The target was the protein with UniProt accession Q58766.

Target sequence: MIIMYAIGIGDNKEEVLKAYEKLKEEGIEVELIDNPKLLVDKLLDGEIDGAVRGSLSSSKVILYLRERIGKFYRASILKNPFTNGIFLLSPVGIDDISEDKNERIKDKIRIIEFASNFLKNYNIKAKVAVLSGGRLGDLGRNKVVDETIYEAEEIVEHFKGNVDIIHNGILIEEYLKDGYNIIIAVDGITGNLIFRCLGLICKIPGYGAVILSDKNVNFIDTSRNANWERYYNAIKFLIGGDFG

Starting antibody Fv, with each chain numbered sequentially: VH: QVQLVQSGSELKKPGASVKVSCKASGYTFTEYGMNWVRQAPGQGLEWMGWINVRTGDSTYAQGFTGRFVFSLDTSVSTAYLQISSLKAEDTAVYYCARHTNWEYFDYWGQGTLVTVSS VL: DIQLTQSPSFLSASVGDRVTITCRASQGISSYLAWYQQKPGKAPKLLIYKASTLQSGVPSRFSGSGSGTEFTLTISSLQPEDFATYYCQQLYLWPTFGGGTKVEIK

The two are predicted to dock like this:
């Protein structure tokens, strides 16, 4: 069986083609697809084994993917600045999880389950940290902060020692130093802002965003305007979890 | 009082199958993951993998992804290890062990000796 | 996989001796290390978790230290019941065990 991968090619053709040529030099077979629906259809129908959105329009690809597989969440793949590993940050779509408290907790539980399964496919043990808006010593100071702390504690309790999971408040830097590799943001806005600060401003290396779903979707989302290295790294990640 | 009680020792011929049981008591069975650990005669401890008792999902260590199957019967608070196509090198003591938040294995079964000889 | 190397693999000591066993990890594991005692024909028994936290009911002569890649189990004054094999275990990633240190009477 030949394993096939695809990169979406729209705008920014020069950078996508550069990634394509580099992969070809390494003996990696990649198809270039310029049609958003075709990229998604080939992946979901099993004609290709993994896909990177590349420089195709996000709205067209993500909208069609949602039509085909229903609700999903997104996780950014980032290099851990304190270790040699990676971590998943989720949710990172501003609309990925519900505003309703009970549905929001269910969304985060699903994200943890799907992200853990994603890492298992790469032989990585999941270590989950749930963020909140404060530390346990901050209880009673602010109702919104208190709510985030209680929600994080409820999520940890749900997993009841089956999963390597912790809540110790807002201290993301401590979680990353200790090698936690699934970071659950308070909500989609918070997750998106953390990604923009770490990935876009501080330029921590990233490998795109994965689709978290009850369907096994081997897809990485990348910026339309990325450099060739981002497209190249996304394919290398899909092949074998190469984190550099 | 937490207790893990394993089935008795087994003497098998190569090619046979064995199913080791591990019955839990003294705690809510579905709240803790269950691990299996192998110890060949005169050798150290070797983690074989674990089963998430809440979901039934198994993870196998490298080298244990073929002939070794974990399963559960939550109605009797029991975990199982099945080994098929037994080989002489499968001769070992097999332990079940409960973990707590992946910090340590706090309770262990007494071990089950499986002997595979012609 | 994270390899744990215990040293020594074998140790002969007298009652009352101070005994030190080391465990070296092939990569950093923070403080995610446990120590177990195993007597012949028995299951392992937890002594120390998180590198230095003594399990309830374990005598205070046992202590653990270290973080990162270097860890130590110490028995301050060896007792007759301490002659056993000792294993380290990391739980930073999928669990692995050290090769063991057998402590025997001199």
């Amino acid at each position: 069986m030949i394993i096939m991968y695809a990169i979406g090619i729209g705008d920014n053709k020069e950078e996508v083609l550069k990634a394509y040529e580099k992969l070809k030099e390494e003996g990696i077979e990649v198809e270039l697809i310029d049609n958003p629906k075709l990229l998604v259809d080939k992946l979901l129908d099993g004609e290709i084994d993994g896909a990177v959105r590349g420089s195709l329009s996000s709205s067209k690809v993500i909208l069609y993917l949602r039509e085909r597989i229903g609700k999903f969440y997104r996780a950014s793949i980032l290099k851990n600045p304190f270790t040699n590993g990676i971590f998943l940050l989720s949710p990172v779509g501003i609309d990925d999880i519900s505003e309703d408290k009970n549905e929001r907790i269910k969304d985060k539980i699903r994200i943890i389950e799907f992200a853990s399964n994603f890492l298992k496919n790469y032989n990585i043990k999941a270590k989950v940290a749930v963020l909140s808006g404060g530390r346990l010593g901050d209880l009673g100071r602010n109702k919104v902060v208190d709510e985030t702390i209680y929600e994080a504690e409820e999520i940890v309790e749900h997993f009841k020692g089956n999963v390597d999971i912790i809540h110790n408040g807002i201290l993301i830097e401590e979680y990353l130093k200790d090698g936690y590799n699934i970071i659950i943001a308070v909500d989609g806005i918070t997750g998106n802002l953390i990604f923009r600060c770490l990935g876009l401003i501080c330029k921590i290396p990233g490998y795109g965003a994965v689709i978290l779903s009850d369907k096994n979707v081997n897809f990485i989302d990348t910026s339309r305007n990325a450099n060739w290295e981002r497209y190249y790294n996304a394919i290398k990640f899909l092949i074998g979890g190469d984190f550099g | 009082q937490v207790q893990l009680v394993q089935s008795g020792s087994e003497l098998k011929k190569p090619g046979a199958s064995v199913k080791v049981s591990c019955k839990a008591s003294g705690y809510t069975f579905t709240e803790y993951g269950m691990n299996w650990v192998r110890q060949a005669p005169g050798q150290g401890l070797e983690w074989m993998g674990w089963i998430n008792v809440r979901t039934g999902d198994s993870t196998y260590a490298q080298g244990f992804t073929g002939r070794f199957v974990f399963s559960l019967d939550t109605s009797v608070s029991t975990a199982y290890l099945q080994i098929s196509s037994l080989k002489a090198e499968d001769t070992a003591v097999y332990y079940c062990a409960r973990h707590t938040n992946w910090e340590y294995f706090d309770y262990w079964g007494q071990g089950t000796l499986v002997t595979v000889s012609s | 996989d994270i390899q744990l190397t215990q040293s020594p693999s074998f140790l002969s000591a007298s009652v009352g001796d101070r005994v030190t066993i080391t465990c070296r990890a092939s990569q950093g594991i923070s403080s995610y290390l446990a120590w177990y005692q195993q007597k012949p024909g028995k299951a392992p028994k937890l002594l120390i978790y998180k590198a230095s936290t003594l399990q309830s009911g374990v005598p205070s002569r046992f202590s653990g230290s270290g973080s990162g890649t270097e860890f130590t189990l110490t028995i301050s004054s060896l007792q007759p019941e301490d002659f056993a094999t000792y294993y380290c275990q990391q739980l930073y990633l999928w669990p692995t065990f050290g090769g063991g240190t057998k402590v025997e009477i001199k």

None of these binders was made or assayed, and all structures and binding effects are predictions.

## Variant 1: heavy-chain T100K

Relative to the starting design, which was the first reference, heavy-chain T100K was predicted to bind far worse. The threonine, in CDR-H3, had no steady contact with the target, and with lysine the antibody could not be placed with confidence. No lost threonine contact explained the drop, though a long, positive side chain may have been unwelcome here.

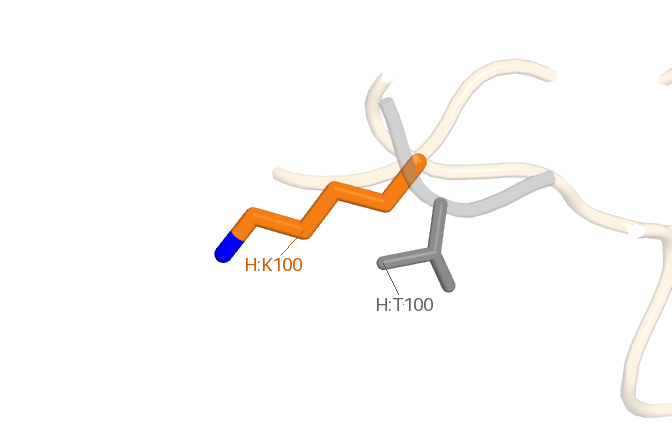
Heavy-chain T100K, with the old binder laid onto the new pose, the old side chain gray, the new one orange, and no target residue (otherwise blue) near enough to draw. Here and below, any dashes link polar atoms that lie close in one sampled model; a bond that most other predictions lack is treated as absent in the text.

## Variant 2: heavy-chain H99K

The predicted effect of heavy-chain H99K on binding was strongly unfavorable. This CDR-H3 histidine had hydrogen-bonded to the backbone of target G161, whereas the lysine variant gave no reliable complex. A flexible lysine probably could not reproduce the geometry of a compact ring against that target loop. The reference was unchanged.

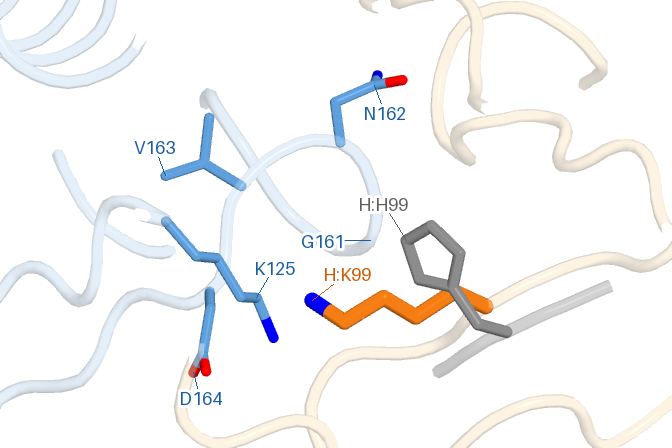
Heavy-chain H99K beside target K125 and G161 through D164.

## Variant 3: heavy-chain T100Y

With heavy-chain T100Y, binding was expected to be far better, and this variant became the reference. Where threonine had made no lasting contact, tyrosine lay against target K160 and G161. Glycine leaves its backbone exposed, offering a surface that a flat ring can cover.

The neighbors shifted too. Heavy-chain H99 moved its hydrogen bond from the backbone of target G161 to that of N162, and heavy-chain N101 bonded to the target G161 backbone through both its own backbone and its side chain. Heavy-chain E31 lost its packing and salt bridge with target K160. The gain may have owed as much to this rearrangement as to the ring.

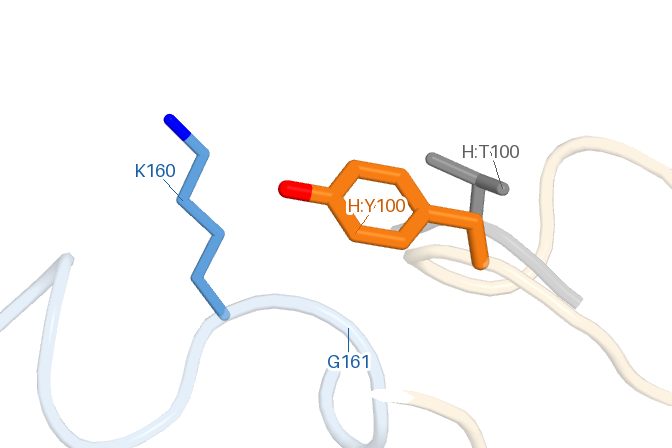
Heavy-chain T100Y with target K160 and G161.

## Variant 4: heavy-chain N52H and V53N, light-chain Y32W

Compared with the reference, heavy-chain N52H and V53N plus light-chain Y32W were predicted to bind far worse and were dropped. In CDR-H2, N52 had rested against target N162 while the V53 backbone hydrogen-bonded to it. In CDR-L1, Y32 had bonded to target K127. No trustworthy arrangement emerged afterward. Larger rings may have crowded either site, but no single swap could be blamed.

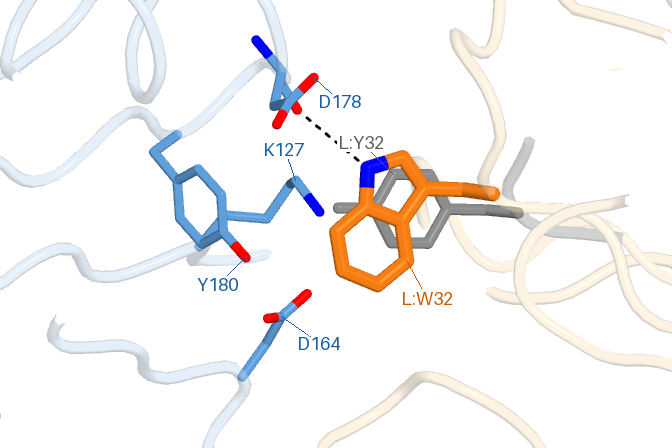
Light-chain Y32W with target K127, D164, D178 and Y180.

## Variant 5: heavy-chain N101D

The computed effect of heavy-chain N101D on binding was highly unfavorable, so asparagine stayed. It had tied CDR-H3 to the backbone of target G161, and with aspartate the antibody's position became uncertain. Aspartate has nearly the same shape, but its charged side chain cannot donate a hydrogen bond to a backbone carbonyl, which plausibly accounted for the loss.

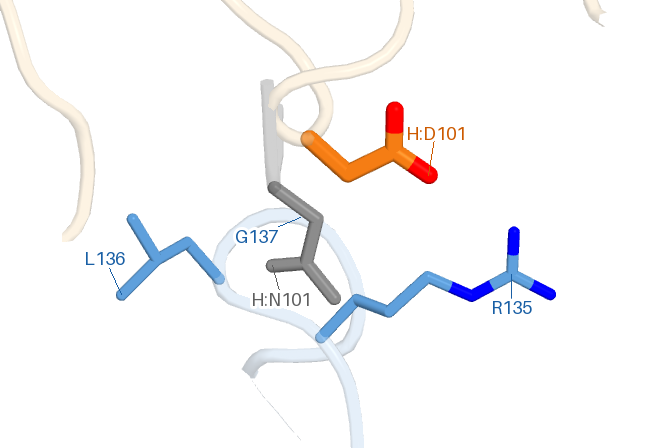
Heavy-chain N101D, with the old binder overlaid on the new pose, near target R135, L136 and G137.

## Variant 6: heavy-chain S58E and H99D, light-chain Y32D

With heavy-chain S58E and H99D and light-chain Y32D, binding was expected to be much poorer, and none was kept. Heavy-chain S58 had bonded through its backbone to target K120, heavy-chain H99 to the target N162 backbone, and light-chain Y32 to target K127. The variant had no dependable docking. Although the nearby lysines might seem to invite acids, target D164, D178 and backbone carbonyls could have repelled them. The swaps' separate effects remained unknown.

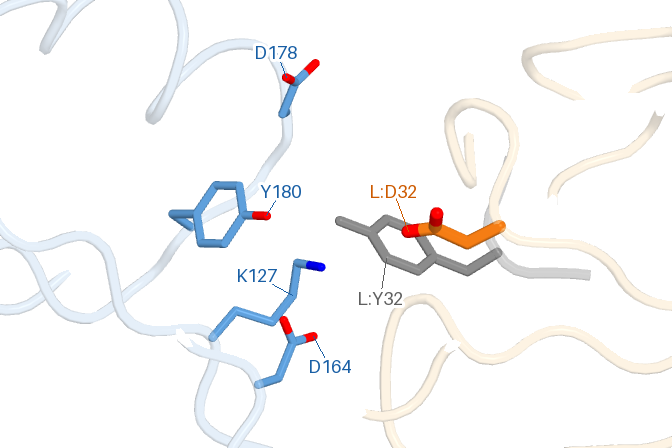
Light-chain Y32D with target K127, D164, D178 and Y180.

## Variant 7: light-chain S30F

Against the reference, light-chain S30F was predicted to bind far worse and was set aside. This CDR-L1 serine had bonded to target D178 in the starting design but had no steady partner in the reference. Phenylalanine left the complex poorly defined. The contacts did not explain this, although a bulky hydrophobic ring may have fitted badly beside an acidic residue.

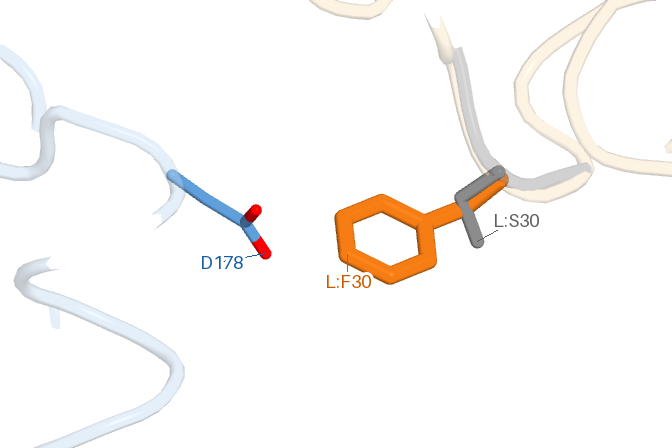
Light-chain S30F near target D178, with the old binder superimposed on the new pose.

## Variant 8: heavy-chain V53T and S58P, light-chain S31R

The joint effect of heavy-chain V53T and S58P and light-chain S31R on predicted binding was favorable, and all three entered the reference. In CDR-H2, T53 kept valine's backbone hydrogen bond to target N162 and added one from its hydroxyl, with little change in shape. P58 preserved the backbone bond to target K120 and may have stiffened the same loop. Light-chain position 31 made no steady contact before or after. The new hydrogen bond was a plausible contributor, but no variant isolated it.

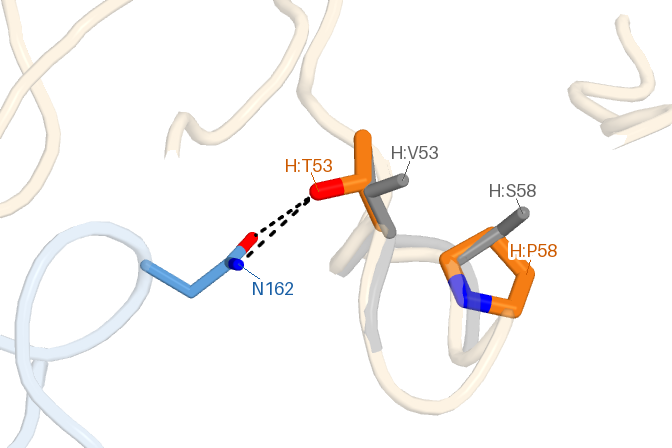
Heavy-chain V53T and S58P, with target N162.

## Variant 9: heavy-chain N52S

With heavy-chain N52S, modelled binding was much poorer, and the reference stood. Asparagine had sat against target N162, while the serine variant could not be positioned reliably. The shorter side chain probably left that target residue less well enclosed.

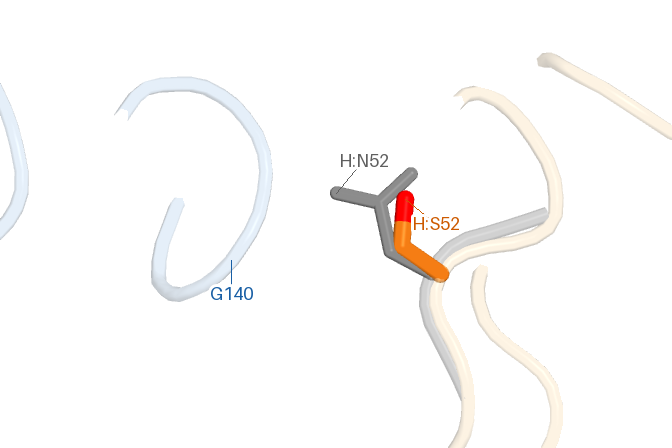
Heavy-chain N52S near target G140, with the old binder laid onto the new pose.

## Variant 10: heavy-chain T53V and D57V, light-chain R31S

Relative to the reference, heavy-chain T53V and D57V with light-chain R31S were predicted to bind far worse and were not retained. They removed the heavy-chain T53 hydroxyl that bonded to target N162 and the heavy-chain D57 charge that paired with target K120. Light-chain R31 had no regular partner. No convincing complex resulted. Two swaps restored residues tolerated earlier, so suspicion fell on the lost salt bridge, although D57V was never tried alone.

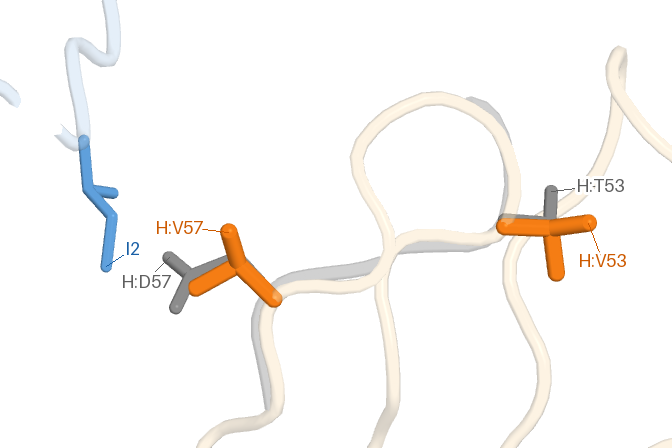
Heavy-chain D57V and T53V, with target I2 and the old binder overlaid on the new pose.

## Variant 11: light-chain L93A

The predicted effect of light-chain L93A on binding was slightly favorable, and it was carried forward. This CDR-L3 leucine had made a backbone hydrogen bond to target K125, which alanine only grazed. The contacts did not account for the small gain, but the leucine side chain appeared dispensable.

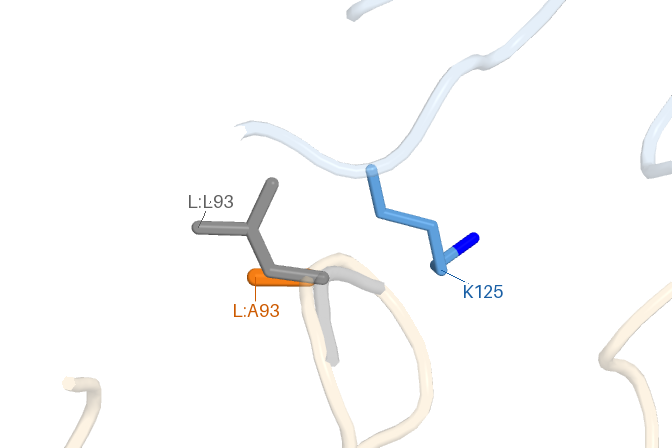
Light-chain L93A beside target K125.

## Variant 12: heavy-chain Y100D

With heavy-chain Y100D, binding was expected to be comparable, so tyrosine remained. Aspartate only brushed target G161, where the ring had packed, and light-chain Y32 lost its contacts with target D178. Meanwhile, heavy-chain R54 gained a salt bridge to target E113 and a hydrogen bond to H158, and the heavy-chain G33 backbone bonded to target N162. These gains may have offset the losses, suggesting that a ring was not essential in this background.

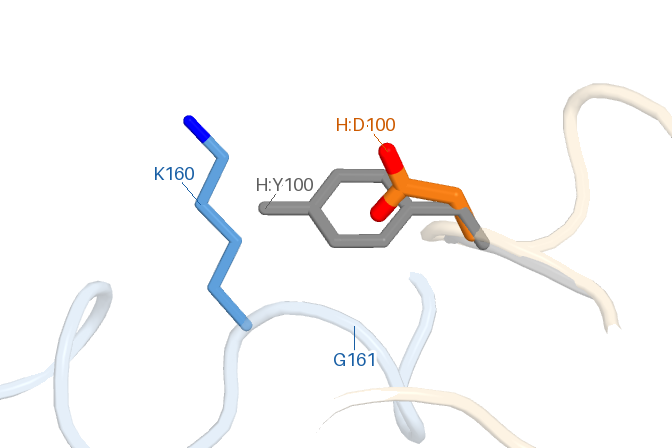
Heavy-chain Y100D with target K160 and G161.

## Variant 13: heavy-chain H99Y

Compared with the reference, heavy-chain H99Y was predicted to bind far worse and was discarded. Histidine's bond to the target N162 backbone gave way to a glancing contact with target G161. Heavy-chain Y100 and N101 also lost their hold on that glycine. New backbone bonds from heavy-chain E31 and G33 to the same target loop apparently did not compensate. The larger ring probably unseated CDR-H3.

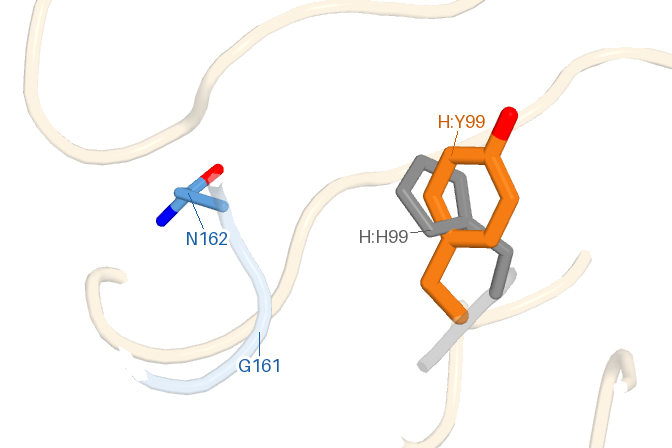
Heavy-chain H99Y with target G161 and N162.

## Variant 14: heavy-chain D57E

The computed effect of heavy-chain D57E on binding was about neutral, and aspartate stayed. Glutamate preserved the salt bridge to target K120, suggesting that charge mattered more than length. Heavy-chain Y100 gained packing against target K160 and light-chain Y32 a hydrogen bond to target Y180, without a clear net benefit.

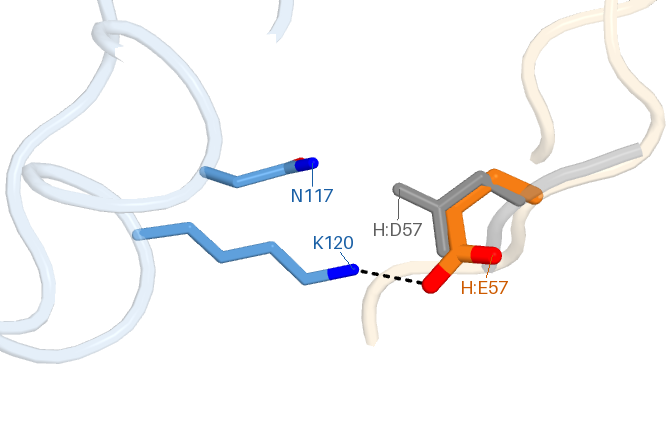
Heavy-chain D57E with target N117 and K120.

## The resulting design

The best design was variant 11, carrying heavy-chain V53T, S58P and T100Y and light-chain S31R and L93A. It was predicted to bind far better than the start, with a confidently modelled interface.

Its sequence: VH: QVQLVQSGSELKKPGASVKVSCKASGYTFTEYGMNWVRQAPGQGLEWMGWINTRTGDPTYAQGFTGRFVFSLDTSVSTAYLQISSLKAEDTAVYYCARHYNWEYFDYWGQGTLVTVSS VL: DIQLTQSPSFLSASVGDRVTITCRASQGISRYLAWYQQKPGKAPKLLIYKASTLQSGVPSRFSGSGSGTEFTLTISSLQPEDFATYYCQQLYAWPTFGGGTKVEIK

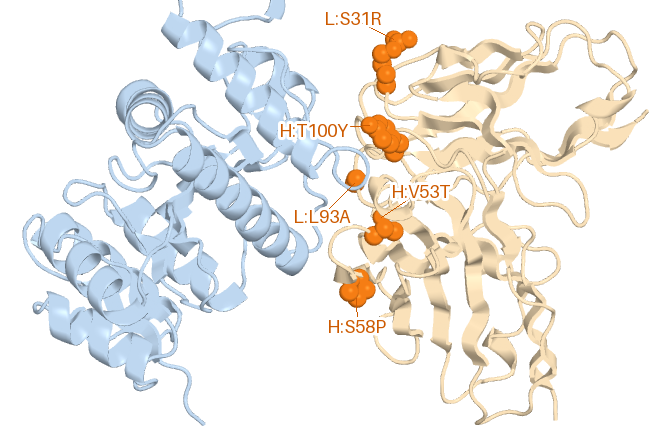
The whole final complex, with the target pale blue, the binder pale orange and side chains that differ from the start as orange spheres.

## What the predictions favored

The predictions favored close hydrogen bonding around the target's K160 to N162 loop. On the heavy chain, this meant histidine at 99 and asparagine at 101 to engage the target backbone, with asparagine at 52 and possibly threonine at 53 against target N162. Heavy-chain position 100 did far better with tyrosine than with threonine or lysine, although aspartate later matched it. Either acid at heavy-chain 57 suited target K120.

Aromatic residues supplied much of the remaining modelled interface: heavy-chain W50 at target N162, heavy-chain W102 and light-chain W94 at target K125, and light-chain Y32 at target K127 and D178. None was varied alone. Small residues were preferred at light-chain 30 and, slightly, at 93.

The predictions argued against lysine at heavy-chain 99 or 100, tyrosine at 99, aspartate at 101, serine at 52, and a bulky ring at light-chain 30. Less certainly, they also disfavored removing the charge at heavy-chain 57.